The target was ribosome hibernation promoting factor: MQITIRGHHLSITPAIEENIRDRFTQMTKHIDQVNSMQVKLSKDHQLDKRSKKGSANHIAEAIVRLPGIELFAQASADDMYNAITKLTDKLKRQLDKHRKMQLDYQPMEILAT

The starting antibody Fv, numbered sequentially along each chain, was: VH: EVQLQQSGAELVKPGASVKLSCTASGFTLTSYLIHWVKQRPEKGLEWIGRINPDDDNTKYDPKFQDKATITADTSSNTAYLQLSSLTSEDTAVYYCAGSRFFQMGYWGQGTTLTVSS VL: DIQMTQSPASLSASVGETVTITCRASGNIDGWLAWYQQKQGKSPQLLVYNANELEDGVPSRFSGSGSGTQYSLKINSLQPEDFGSYYCQHEYSAVLTFGGGTKLEIK

The two are predicted to dock like this:
């Protein structure tokens, strides 16, 4: 499984990289084919004055490519590890929806074999 | 098919406000970041800002900080751009665009706004 | 914020020629750059992302290159459908900025 990780206004530390790889591996461990995963981590130094107090200036984005589909999510938090957690939670919900739709379309005979 | 459908042309007076809409079909709005882009006649593209409809997090170009408000309504699958205190400088075509992973790959057809006395 | 300086502002070329459009960023953008094409009266369309990756369906005569602060879009063997305006945009910071654009006209 190939995971490409890129940083924006921050260095990707070994700890952050390990966290991403562990979480994405767990998120996709029951997926038959994952073609690629790309992750972008960024830190926004300029805050929108209309943003909530305790602003979410750490941003994590990812695309997960499966055969015939691409899933995207973005999350932000006040700390990069929390942003990555929110990101994987959003992607997991999309992956679960995708699996549920495929199971709903399969005839029962196919599932029995 | 993934489409962003924008509201129709607007003719408004200076000093008024306007709310432009951008409705997603063929996908759920929360699967994208939604951007708004301004283009005045014979001018280039100007990025206004974007919203993440999943949590309503917004970012704006400082030039538009006091001009524009971007919102989303997930129940109607629609993003909005509100422009306040309109002047002739606000006369432009306004695009919404959906981004997946660092690029605006899906664009609405544009809405023409004319601010005239 | 990072400013994008795009050149030339306009360009005339014949079908079959090769043209190059450039963008210079006011600071390092580390390859976080996209190119868009806008044909007359149409919405912009993404051509290139990550400086050098073609969007699906974009002809291979288009190519992007560059690093740091200097980026280029090259169009080999111009076709009639390549007329229009071209814009670069960085995605390096939370505030995105377009270049001023390049109008490509046929001779």
């Amino acid at each position: 499984m190939q995971i490409t990780i890129r940083g924006h206004h921050l260095s990707i530390t070994p700890a952050i990289e390990e966290n991403i790889r562990d979480r994405f591996t767990q998120m996709t461990k029951h997926i038959d084919q994952v073609n690629s995963m790309q992750v972008k981590l960024s830190k926004d130094h300029q805050l929108d004055k209309r943003s909530k107090k305790g602003s979410a200036n750490h941003i994590a984005e990812a695309i997960v490519r499966l055969p015939g589909i691409e899933l995207f999510a973005q999350a932000s938090a006040d700390d990069m590890y929390n942003a990555i957690t929110k990101l994987t939670d959003k992607l997991k919900r999309q992956l679960d929806k995708h699996r549920k739709m495929q199971l709903d379309y399969q005839p029962m005979e196919i599932l029995a074999t | 098919e993934v489409q962003l459908q924008q509201s129709g042309a607007e003719l408004v007076k200076p000093g008024a406000s306007v709310k432009l809409s951008c409705t997603a079909s063929g996908f759920t709005l929360t699967s994208y970041l939604i951007h708004w882009v301004k283009q005045r006649p014979e001018k280039g593209l100007e990025w206004i800002g974007r919203i993440n409809p999943d949590d309503d997090n917004t970012k704006y170009d400082p030039k538009f900080q006091d001009k524009a408000t971007i919102t989303a309504d997930t129940s109607s699958n629609t993003a909005y751009l509100q422009l306040s205190s309109l002047t002739s400088e606000d006369t432009a075509v306004y695009y919404c665009a959906g981004s997946r992973f660092f690029q605006m790959g899906y664009w609405g057809q544009g809405t023409t706004l004319t601010v005239s006395s | 914020d990072i400013q994008m300086t795009q050149s030339p502002a306009s360009l005339s070329a014949s079908v079959g020629e090769t043209v190059t459009i450039t963008c210079r960023a006011s600071g390092n953008i580390d390859g976080w750059l996209a190119w868009y094409q806008q044909k007359q009266g149409k919405s912009p369309q993404l051509l290139v992302y990550n400086a050098n990756e073609l969007e699906d369906g974009v002809p291979s005569r288009f190519s992007g290159s560059g690093s740091g602060t200097q980026y280029s879009l090259k169009i080999n063997s111009l076709q009639p459908e390549d007329f229009g305006s071209y814009y670069c945009q960085h995605e390096y910071s939370a505030v995105l900025t377009f270049g001023g654009g390049t109008k490509l006209e046929i001779k």

All structures and binding effects described here, however plausible, were computed rather than measured.

In the first round, the heavy D55T + S99K + F101M and light Y92W variant was predicted to bind about as tightly as the starting design. Neither could be placed reliably on the target, so no contacts could be compared, and the starting design remained the parent.

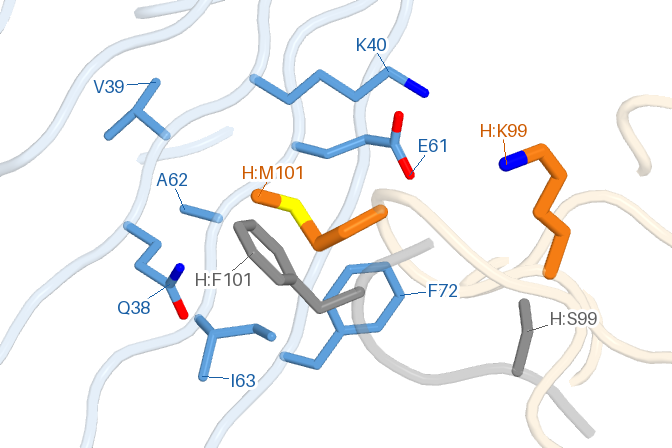
Heavy F101M and S99K near target K40, E61, I63 and F72, with old side chains gray, new ones orange and target residues blue. Throughout, dashed lines are the polar contacts of just the one model drawn; only those that persist from model to model count as bonds in the text.

With heavy L33I and light E55Q + S93G + A94S introduced, predicted binding improved greatly. A well-defined complex emerged, in which heavy I33 of CDR-H1 rested against F72 and Q74 on the target's strands. Light G93 and S94 only grazed the target, and light Q55 made no lasting contact. The β-branched isoleucine may have suited that surface, although no swap was tested separately. This variant became the parent.

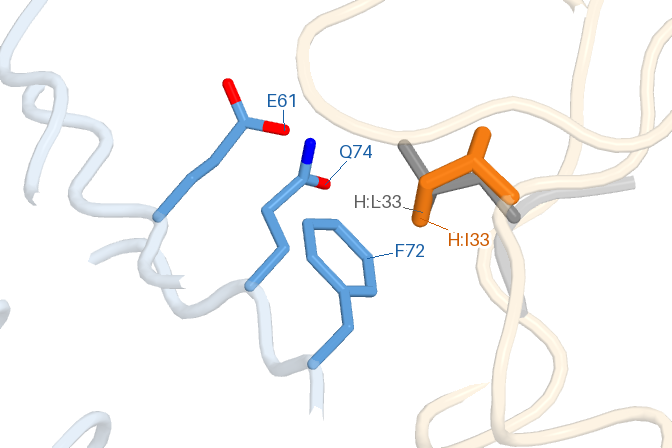
Heavy L33I beside target E61, F72 and Q74.

Heavy D54G + K59R + F101L with light H90Y was expected to weaken binding. In CDR-H3, heavy F101 had spread across target Q38, K40, E61, A62, I63 and F72, whereas the smaller leucine missed A62 and F72. Glycine at heavy 54 gave up a salt bridge to target K90, and heavy R59 retained only its bridge to target D44. Light Y90 gained a hydrogen bond to target H9, apparently too little to compensate, and the parent stood.

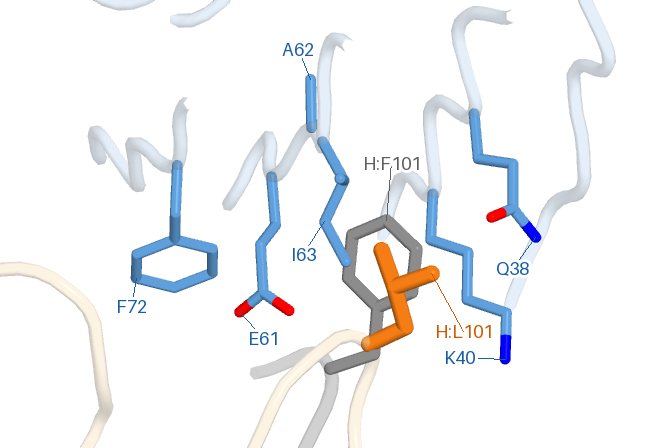
Heavy F101L among target Q38, K40, E61, A62, I63 and F72.

The heavy R50Y + F101Y and light S94Q variant was modelled as binding far less tightly than the parent. Heavy Y101 no longer packed against target E61, A62 or F72, perhaps because its added hydroxyl fitted the site poorly. Heavy Y50 was as peripheral as the arginine had been, while light Q94 gained contacts with target D44, N57 and I59. The swaps were discarded.

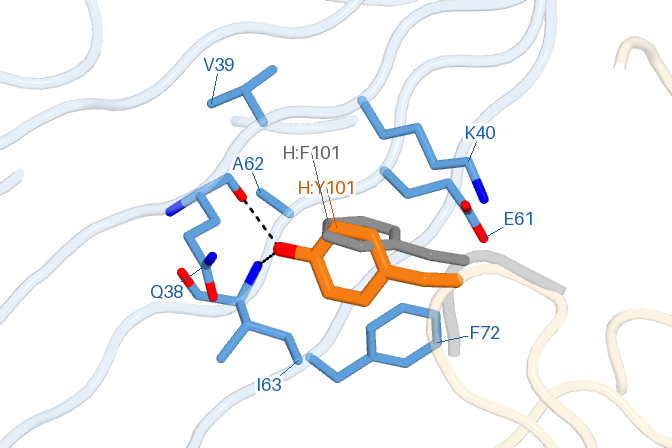
Heavy F101Y with target Q38, K40, E61, I63 and F72.

When heavy I33L + F101Y was introduced, predicted binding fell sharply. Both parent residues had leaned on target F72, and the variant had no dependable binding mode. Since heavy Y101 had still allowed a defined complex in the previous round, the return to leucine plausibly contributed. Neither swap was kept.

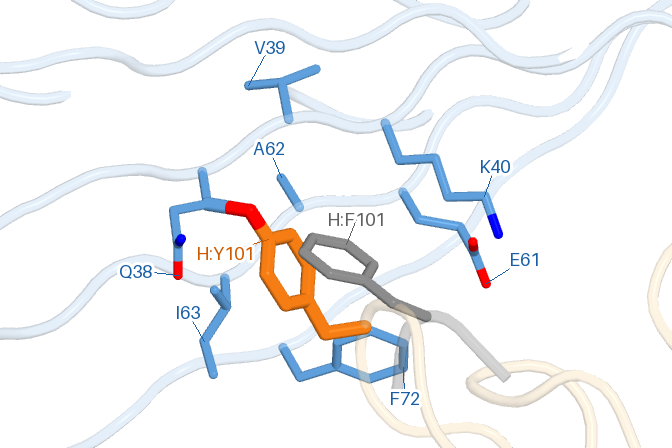
Heavy F101Y shown against target E61, A62, I63 and F72.

Heavy Y32L + S99H was expected to weaken binding greatly. The original residues had merely brushed target F72, so their contacts did not explain why the variant could no longer be placed with confidence. The parent was retained.

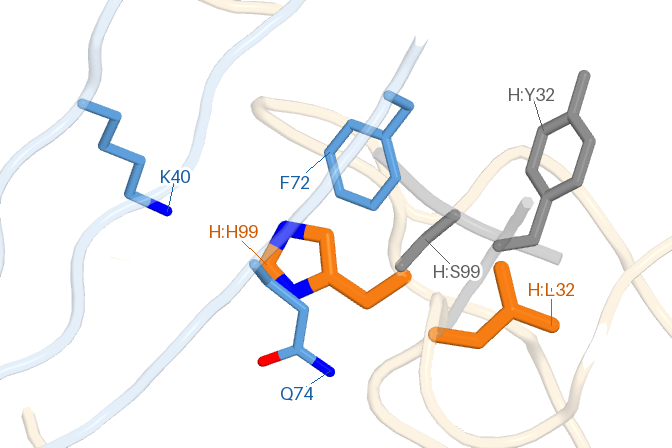
Heavy Y32L and S99H near target K40, F72 and Q74.

The heavy F101R and light S94T variant was predicted to bind much more weakly than the parent. No reliable complex formed. Light S94 had only skimmed target I59, so the likelier cause was the replacement of heavy F101's flat, nonpolar ring by a flexible, charged side chain. The pair was set aside.

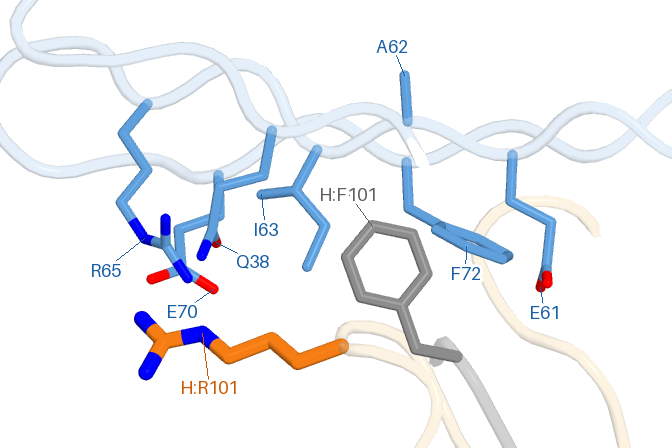
Heavy F101R laid onto the parent's pose, with target E61, I63, R65 and F72.

Introducing heavy D54R + D55I and light E91L + V95S lowered predicted binding steeply. Both CDR-H2 aspartates had paired with K90 on a target helix, and light E91 had paired with target K40 and hydrogen-bonded to target H8; light V95 had been marginal. Removing these acids and putting an arginine near the helix lysine probably spoiled the charge match. The binding mode became uncertain, and the parent stayed.

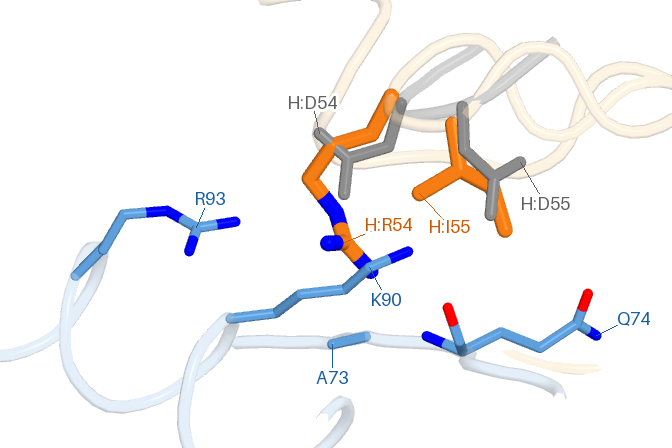
Heavy D54R and D55I laid onto the parent's pose, near target K90 and R93.

Heavy N52R + D54E + S99R with light G31S was expected to reduce affinity. Heavy E54 preserved the bridge to target K90, and the new arginines at heavy 52 and 99 paired with target D44 and E61, respectively. However, heavy R99 also lay near the positive target K40, heavy I33 left target F72 and Q74, and heavy D55 lost its salt bridge. Light S31 had no stable contact. The new ion pairs seemingly did not repay the losses, and the variant was dropped.

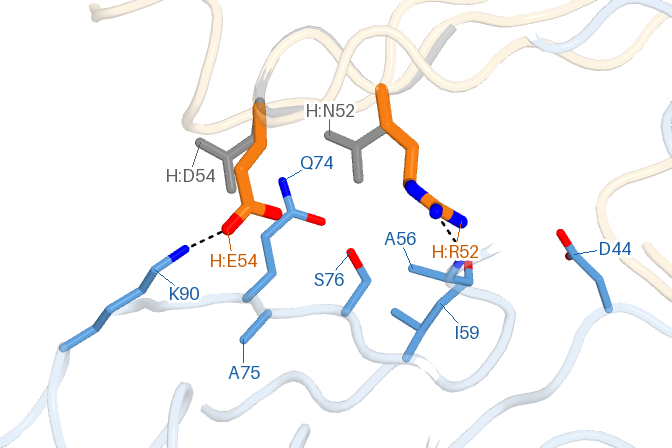
Heavy N52R and D54E with target D44, Q74 and K90, the old binder laid onto the new pose.

The heavy I33W + K59Q and light Y92H variant was modelled as a weaker binder than the parent. The bulky heavy W33 reached target I59 and E61 but lost F72, and neutral heavy Q59 could not keep the salt bridge to target D44. Light H92 still touched target H9 but, unlike the tyrosine, missed H45. Any of these losses could have mattered, and the parent was unchanged.

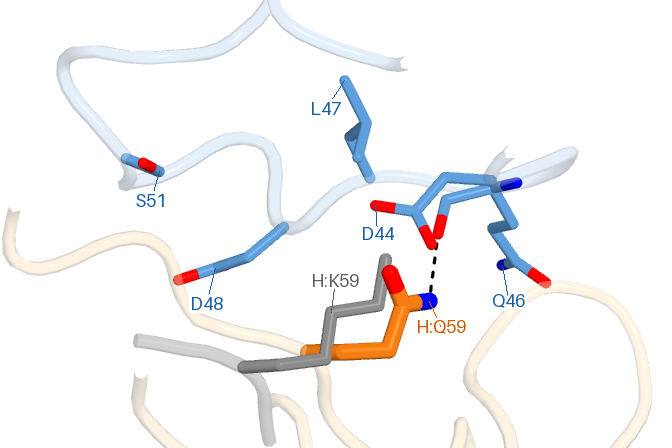
Heavy K59Q beside target D44, Q46 and D48.

Once heavy D55R + F102Y and light G31E + G93H were introduced, predicted binding dropped markedly. No trustworthy complex remained to inspect. Heavy F102 had rested on target E61, and both light glycines had sat close to the target, possibly with little room to grow. The charge reversal at heavy 55, facing target K90, was another suspect. None was carried forward.

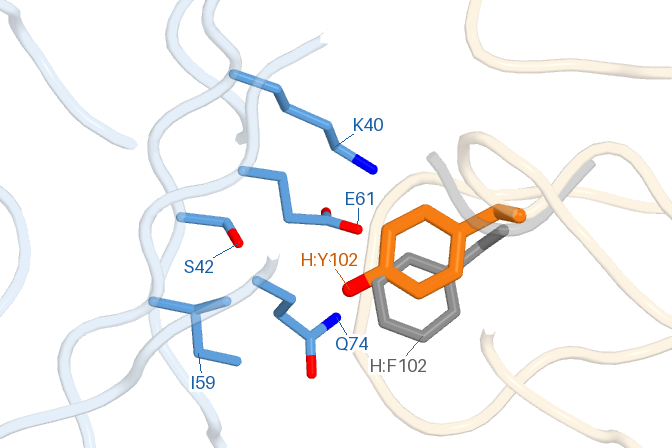
Heavy F102Y laid onto the parent's pose, near target K40, E61 and Q74.

Heavy K59Y with light N28T + E91Y + Y92D was expected to weaken binding. Heavy Y59 lay against target D44 where lysine had formed a salt bridge. In CDR-L3, light Y91 kept a backbone hydrogen bond to target H8 but lost the ion pair with target K40. Light D92 bonded to target H9 only through backbone, and light T28 made no steady contact. The lost charge pairs offered a plausible explanation, and the parent was kept.

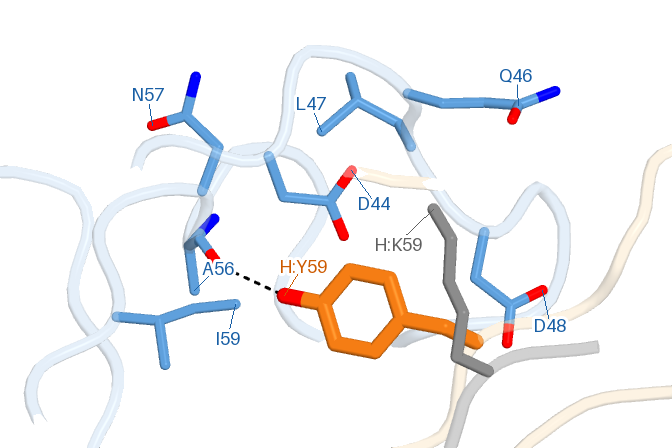
Heavy K59Y near target D44, Q46, D48 and A56.

The heavy F102Y and light Y92D variant was predicted to bind more tightly than the parent. Heavy Y102 stayed against target E61 and added a hydrogen bond to target Q74, as its hydroxyl would allow. Light D92 traded aromatic packing for hydrogen bonds to the target's loop histidines H9 and H45. Each swap had appeared in a losing combination, which showed how companions could obscure an effect. The pair became the new parent.

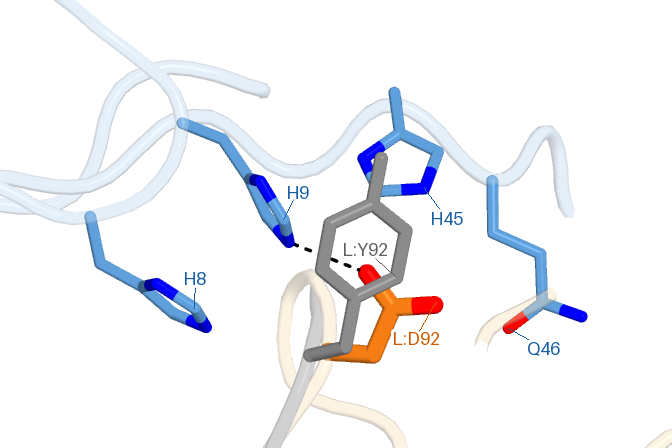
Light Y92D with target H8, H9, H45 and Q46.

With heavy Y32I + I33L + F101K and light E91W introduced, predicted binding weakened severely. The complex was no longer well defined. Heavy Y32 had been peripheral, but the other swaps disturbed both the packing around target F72 and the salt bridge to target K40, which together probably accounted for the result. The parent was retained.

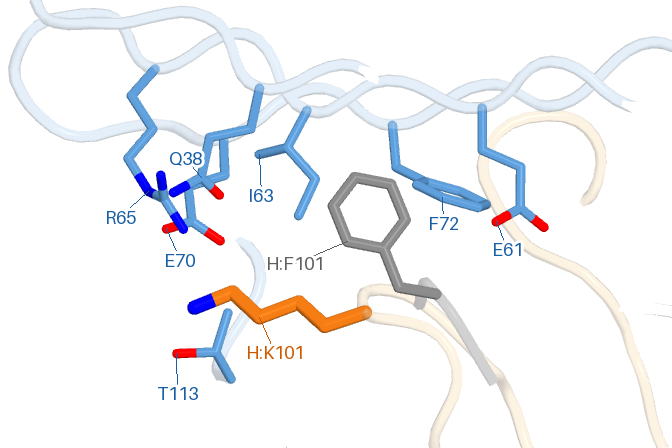
Heavy F101K among target Q38, E61, I63 and F72.

Heavy Y32R + N57D with light D92G was expected to improve binding. Heavy R32 still only grazed target F72, and heavy D57 lay loosely near target K53 and S76, where its charge may have helped. Light G92 gave up the bonds to target H9 and H45. Elsewhere, light H90 gained a hydrogen bond to target H8 and heavy F101 a backbone bond to target K40, while heavy K59 lost its salt bridge. These mixed changes did not clearly explain the gain. The swaps were adopted.

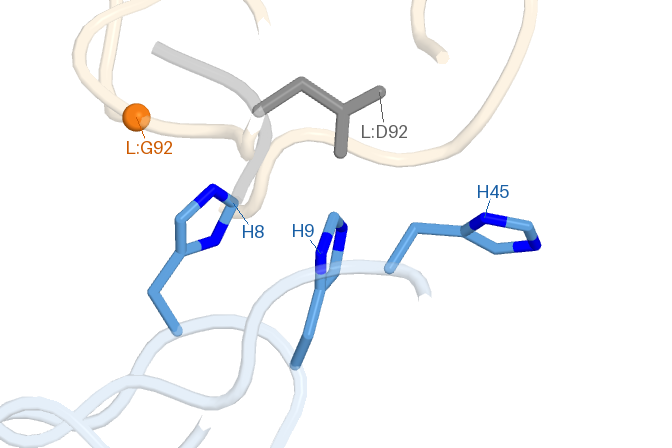
Light D92G beside target H8, H9 and H45.

That variant was the best overall, with predicted binding far above the starting design's. It carried heavy Y32R + L33I + N57D + F102Y and light E55Q + Y92G + S93G + A94S: VH: EVQLQQSGAELVKPGASVKLSCTASGFTLTSRIIHWVKQRPEKGLEWIGRINPDDDDTKYDPKFQDKATITADTSSNTAYLQLSSLTSEDTAVYYCAGSRFYQMGYWGQGTTLTVSS VL: DIQMTQSPASLSASVGETVTITCRASGNIDGWLAWYQQKQGKSPQLLVYNANELQDGVPSRFSGSGSGTQYSLKINSLQPEDFGSYYCQHEGGSVLTFGGGTKLEIK

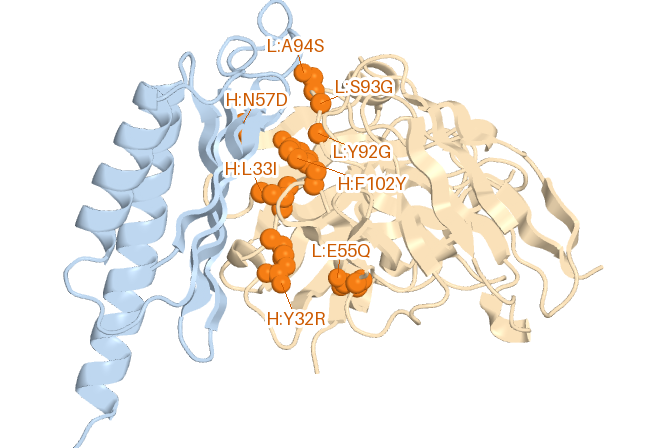
The final complex, with the target pale blue, the binder pale orange and side chains that differ from the start as orange spheres.

The predictions favored nonpolar cover of the target's strands: phenylalanine at heavy 101 across K40, E61, I63 and F72, and isoleucine at heavy 33 against F72 and Q74. Heavy R100 added packing and a salt bridge to target E70. They also favored acids at heavy 54 and 55 facing target K90. The light chain held the target's R6 to H9 stretch through the aromatic W32 and H90 and the polar N28, D30 and N50. Glutamate at light 91, tyrosine at heavy 102 and small residues at light 92 to 94 completed the preferred set.

Because swaps always came in groups, the cautions remained inferences. The predictions argued against leucine or tryptophan at heavy 33, replacing heavy F101 or light E91, positive charge opposite target K90, and new salt bridges gained at the expense of packing on target F72.